The target was the outer membrane lipoprotein carrier protein LolA, from a candidate division WOR-3 bacterium.

Target sequence: MIFILLLLNQIDSTLLANLKEKPFKTEFVEVVQYKEMKTQDTFRGNLTRKGSNIKMEVVYPSKETYLIRNDTLFVISQGKVTSYPLEEDALKLLNFQFLSDTINYELKVSEDTLYLKSKKESLFLMAKLVIQKGIPEILSIEDEEKILKFSFKKWKFYE

Starting minibinder sequence: MRKKLTEKQKEKIRELAKKMGISKEQAEGLIDAIETDSGSIFKWAAKFYAKILYKAVKEDEEEEQ

A model of the two together, with the target as the first chain:
């Protein structure tokens, strides 16, 4: 407990604040590893945040846009729009708000990695955020069926 | 991976979603999420409600059997 708090204090607090609060743009590659199969799905695109709006623009394997406004996810694909409600934990994970919620989440730091587990029933078994050279490099999310791994490049934070 | 829903099951999902305060538009999205096995993190994040609704429909069917 105390060691984890000291490690959190050693992480660049400016980066954590930027990740939680500032508009940003980054490029990503997402690899989805299915635990039951030896195959993977790969997606590439851009992740953008402006205010409370998050947009993921997938360009490979096909063009899809994912837009979060408030607690609703909109998926735009081939001229069709579908909406989904988002549960609070999912919203906090996708908006990096879990970084400031020690009531609902257990955070552990080991080397350059933040490990996250929910204290209650959750979409995921564990999440990991790897920070290298002051930037987020990898976000990995695991549930019972699969592991979703994002690799990020070309971060830009805006005022 | 995919779960095909009958029209009766879809209608029951719509009824349960209404009781949960989920809009009709969002209920259609949850039905789609149940039937689609998308790996995208954003569709994955929407599956929480889909899992609850699917489980409730299956439990109701077991009681009818």
């Amino acid at each position: 407990m105390i060691f984890i708090l000291l490690l959190l204090n050693q992480i660049d607090s400016t980066l954590l604040a930027n990740l939680k609060e500032k508009p940003f743009k980054t490029e990503f590659v997402e690899v989805v590893q299915y635990k039951e199969m030896k195959t993977q799905d790969t997606f590439r695109g851009n992740l953008t945040r402006k205010g409370s709006n998050i947009k993921m623009e997938v360009v490979y394997p096909s063009k899809e846009t994912y837009l979060i406004r408030n607690d609703t996810l909109f998926v735009i694909s081939q001229g069709k729009v579908t909406s989904y409600p988002l549960e609070e934990d999912a919203l906090k994970l996708l908006n990096f708000q879990f970084l400031s919620d020690t009531i609902n989440y257990e955070l552990k730091v080991s080397e350059d990695t933040l490990y996250l587990k929910s204290k209650k029933e959750s979409l995921f078994l564990m999440a990991k955020l790897v920070i290298q050279k002051g930037i987020p490099e990898i976000l990995s999310i695991e549930d019972e069926e699969k592991i979703l791994k994002f690799s990020f490049k070309k971060w830009k934070f805006y005022e | 991976m995919r779960k095909k829903l009958t029209e009766k099951q879809k209608e029951k999902i719509r009824e349960l979603a209404k009781k949960m305060g989920i809009s009709k538009e969002q209920a259609e999205g949850l039905i789609d999420a149940i039937e689609t096995d998308s790996g995208s993190i954003f569709k994955w994040a929407a599956k929480f409600y889909a899992k609850i609704l699917y489980k409730a429909v299956k439990e109701d069917e077991e009681e009818e059997q």

All structures and effects described here were computed with a structure prediction model, and real binding may differ.

The first mutant carried A45R, in the binder's third helix. The starting design, which served as the reference, could not be placed reliably on the target, so Ala45 had no known partners. Predicted affinity decreased. The mutant had no dependable placement either, leaving the cause unclear.

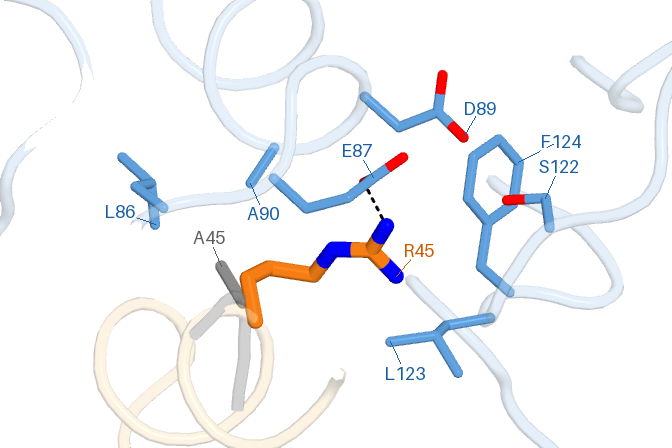
A45R, with the old side chain in gray, the new one in orange, and target residues including Glu87, Leu123 and Phe124 in blue. These views use one predicted model apiece and draw its polar contacts as dashes; some don't hold up in repeat predictions, and the text doesn't count them.

G39W put a bulky ring in place of a loop glycine with no assignable contacts. Predicted affinity stayed about the same, and the binder's position remained uncertain.

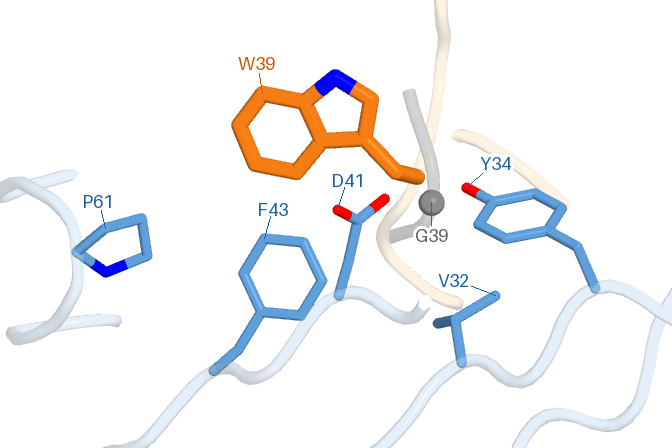
G39W beside the target's Val32, Tyr34 and Phe43.

Next came A46F, enlarging a third-helix alanine whose partners were unknown. This was predicted to impair binding, and no trustworthy complex emerged to explain why.

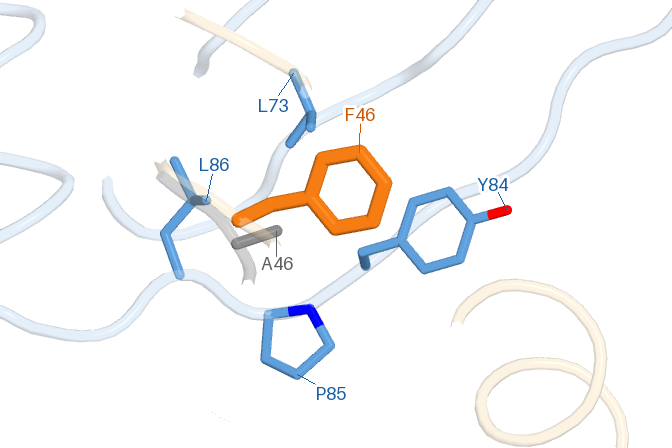
A46F with target residues Leu73, Tyr84, Pro85 and Leu86.

S40G removed the side chain of a loop serine, again without established contacts. It made little difference to predicted binding and left the docking unresolved.

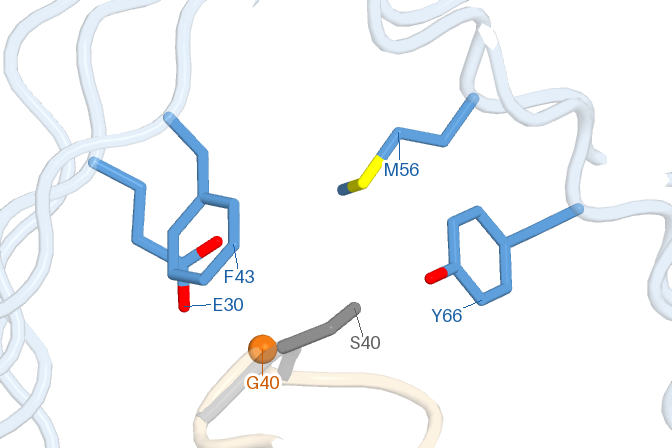
S40G near the target's Phe43, Met56 and Tyr66.

At the binder's N-terminus, M1V replaced a methionine with no known partner. Predicted affinity hardly moved, and the placement was still doubtful.

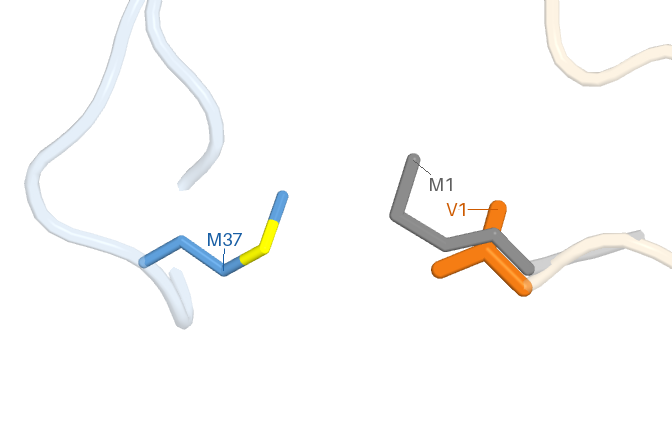
M1V and the target's Met37.

In the second helix, D32L exchanged an aspartate of undetermined contacts for a hydrophobic residue. Binding was predicted to be much as before, with no clear arrangement of the complex.

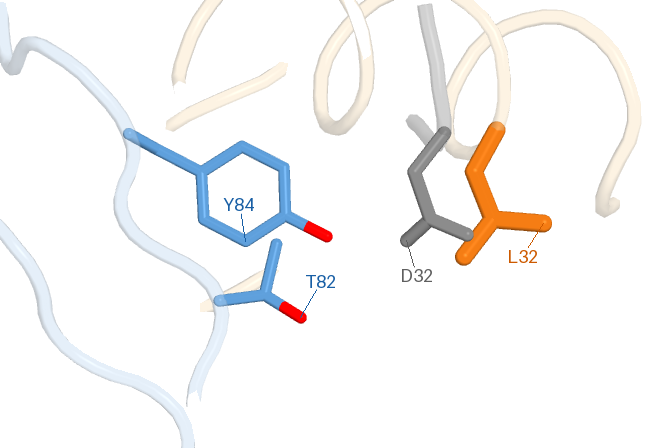
D32L alongside target residues Thr82 and Tyr84.

Y49L made a third-helix tyrosine, its partners also undefined, smaller and aliphatic. Predicted affinity held roughly level, and no contacts could be trusted for the leucine.

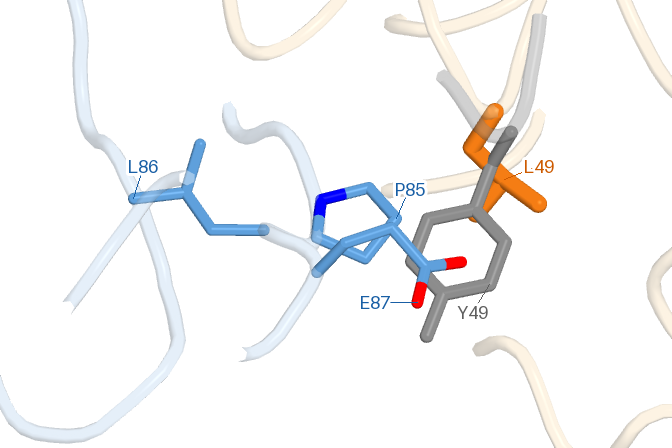
Y49L with the target's Pro85, Leu86 and Glu87.

F42M traded a rigid ring in the same helix, as yet unplaced on the target, for a flexible chain. The predicted effect on binding was negligible, and the complex remained ill-defined. With all these mutations set aside, the starting design was still the reference.

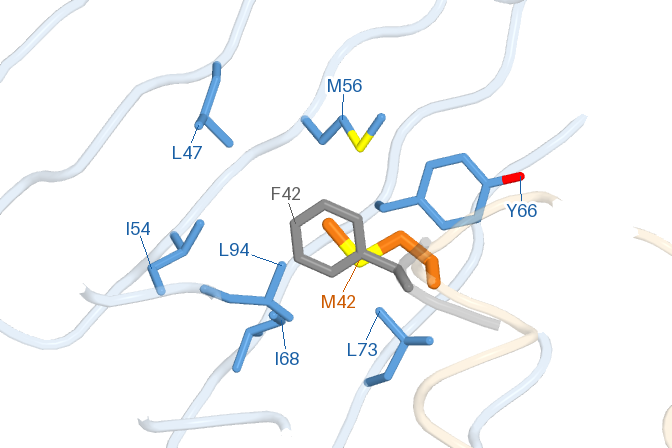
F42M among target residues including Leu47, Ile54, Met56, Tyr66 and Leu94.

L30V shortened a second-helix leucine that had no assignable contacts. Predicted affinity increased. The binder now took a definite position, with Val30 resting against the target's Pro85. Perhaps the shorter side chain let the helix settle closer to the proline ring. This mutant became the reference.

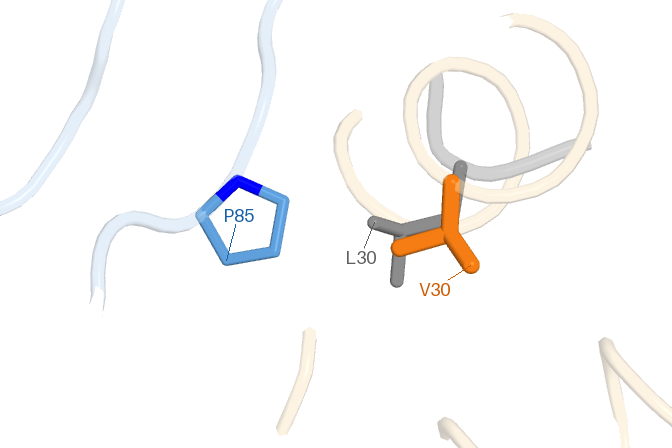
L30V next to the target's Pro85.

A turn along that helix, A33V enlarged an alanine that touched the target's Tyr84. The mutation was predicted to improve binding. Val33 kept that partner, and elsewhere binder Lys47 formed a salt bridge with target Asp143. The extra methyl groups probably covered more of the tyrosine ring, and the new ion pair may have helped too. A33V was carried forward with L30V.

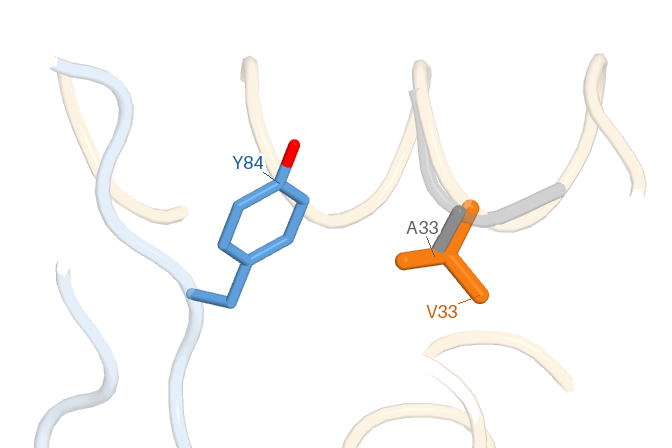
A33V beside the target's Tyr84.

F48E replaced a third-helix phenylalanine that lay against the target's Glu87. Predicted affinity decreased sharply. Glu48 touched target Leu123 instead, while binder Trp44 gained contact with target Lys146. The likely cost was giving up a broad nonpolar ring and bringing a negative charge near an acidic stretch of the target. The reference kept Phe48.

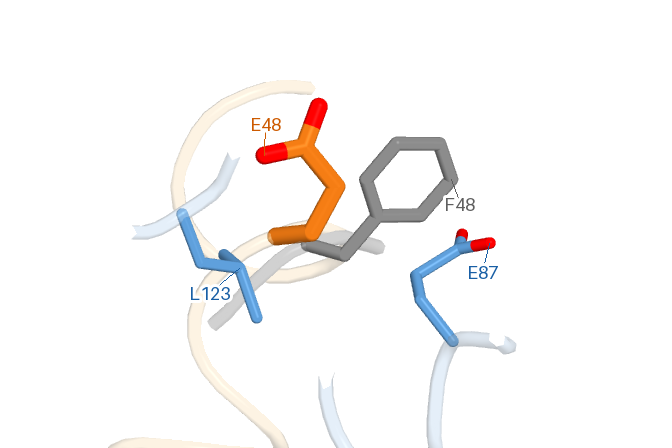
F48E with target residues Glu87 and Leu123.

Y49K returned to the neighboring tyrosine, now seen to contact the target's Pro85 and Glu87. It was predicted to impair binding severely. Lys49 kept both partners and added a salt bridge and a backbone hydrogen bond to Glu87. Other contacts shifted: binder Ile41, for instance, reached target Met56, but binder Lys43 left target Tyr66 and binder Ala45 left target Leu94. The ion pair apparently could not make up for the missing ring and rearranged packing. Leucine had been neutral here, though in a binder with no settled position, so whether the site needed a ring or simply hydrophobic bulk remained open. Tyr49 stayed.

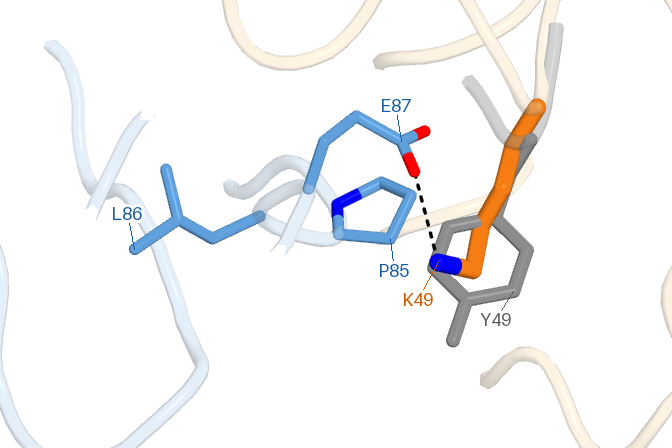
Y49K near the target's Pro85, Leu86 and Glu87.

In the second helix, Q26F replaced a glutamine that hydrogen-bonded to the target's Thr72 and leaned on its Pro85. A large decrease in predicted affinity followed, and the binder could no longer be positioned with confidence. Phenylalanine's side chain could not supply the hydrogen bond and may also have been too bulky for the site. The reference was unchanged.

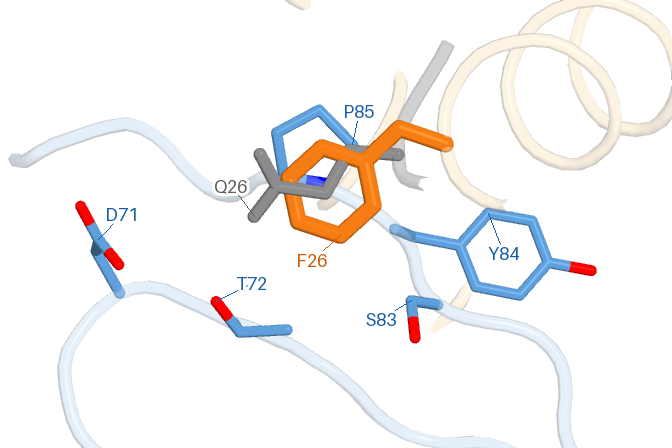
Q26F with target residues including Thr72, Ser83 and Pro85.

I22R altered a loop isoleucine just before the second helix, which also touched the target's Pro85. This time predicted affinity increased. Arg22 preserved the proline contact and reached target Asp71, making a salt bridge and a hydrogen bond to its backbone. Binder Lys43 also gained a hydrogen bond to target Tyr84. These gains seemingly outweighed the loss of binder Ile41's backbone hydrogen bond to target Glu30, and of the contacts from binder Ala46 and Phe48 to target Tyr84 and Glu87, respectively. Arginine plausibly suited the spot by pairing a nonpolar stem with a charged tip. The mutation joined the reference.

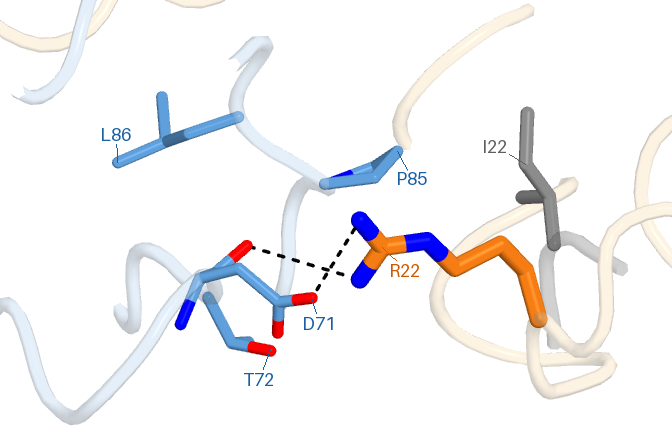
I22R beside the target's Asp71, Pro85 and Leu86.

F48Y added a hydroxyl to binder Phe48, which in the current reference rested on the target's Leu123. Binding was predicted to be impaired. Tyr48 touched both Leu123 and Glu87, but binder Tyr49 lost contact with target Leu86. The hydroxyl may have been awkward to accommodate, displacing the neighboring ring. Together with F48E, this suggested that position 48 disfavored added polarity, and phenylalanine was retained.

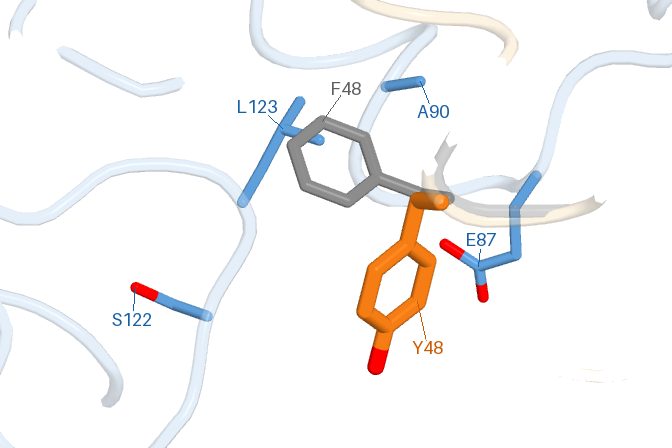
F48Y with the target's Glu87, Ala90 and Leu123.

S40T added a methyl group to the loop serine, which by now lay against the target's Tyr66. The mutation was predicted to improve binding. Thr40 hydrogen-bonded to Tyr66 and nestled against it and target Phe43 and Met56. Binder Ile41 recovered its backbone hydrogen bond to target Glu30, and binder Phe48 picked up target Glu87 and Phe124. The methyl probably filled a nonpolar niche while orienting the hydroxyl. Glycine's earlier lack of effect did not conflict with this, since that binder had no defined interface. S40T was kept.

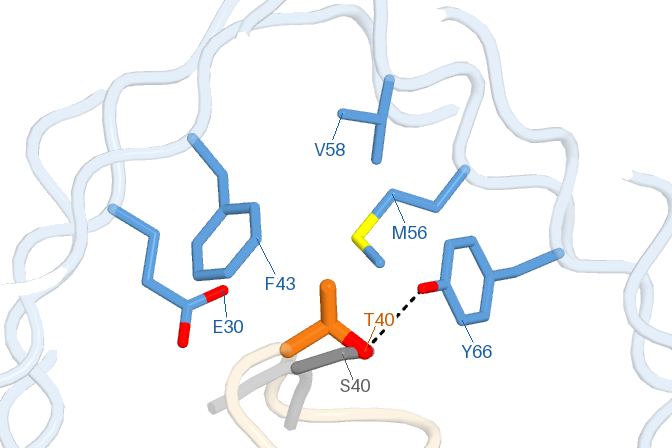
S40T among target residues Glu30, Phe43, Met56 and Tyr66.

The best design overall was therefore I22R/L30V/A33V/S40T, with a confidently modelled interface and a predicted affinity far above that of the starting design.

Final sequence: MRKKLTEKQKEKIRELAKKMGRSKEQAEGVIDVIETDSGTIFKWAAKFYAKILYKAVKEDEEEEQ

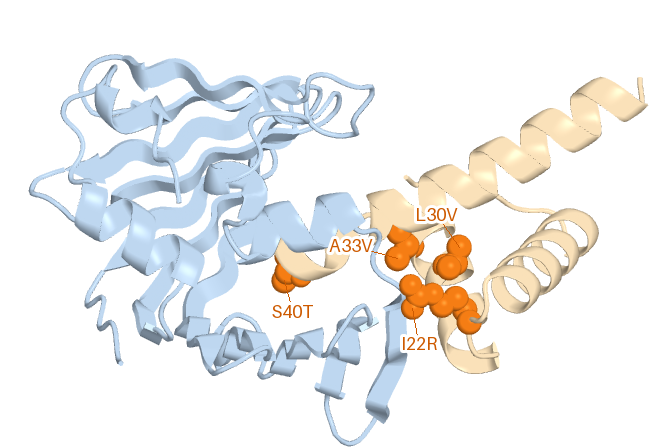
The whole final complex, with the target in pale blue, the binder in pale orange and the side chains that differ from the start as orange spheres.

For this target, the predictions favored a binder with a hydrophobic core of contacts on its third helix. Binder Ile41 met target Leu94, Ile141, Leu148 and Phe150; binder Phe42 sat among target Leu47, Ile54, Met56, Tyr66, Ile68, Leu73 and Leu94; and binder Trp44 lay against target Leu93, Phe124, Ile141 and Leu148. These roles came from the modelled structure, as none of the three was mutated once the binder had a defined position. Further along, the predictions preferred phenylalanine at binder position 48, near target Leu123 and Phe124, and tyrosine over lysine at 49, along target Pro85 to Glu87.

Compact, branched side chains were favored at binder positions 30, 33 and 40: valines against the target's Pro85 and Tyr84, and a threonine bonded to its Tyr66. Polar residues did well where they had specific partners, with binder Arg22 reaching target Asp71 and binder Gln26 reaching target Thr72, supported in the model by salt bridges from binder Asp37, Lys47 and Lys55 to target Lys146, Asp143 and Glu121, respectively.

The predictions argued against a bulky ring at binder position 26, a charge or hydroxyl at 48, and lysine at 49, even with the salt bridge it offered. Less certainly, because no reliable complex showed why, they also disfavored enlarging the binder's Ala45 to arginine or its Ala46 to phenylalanine.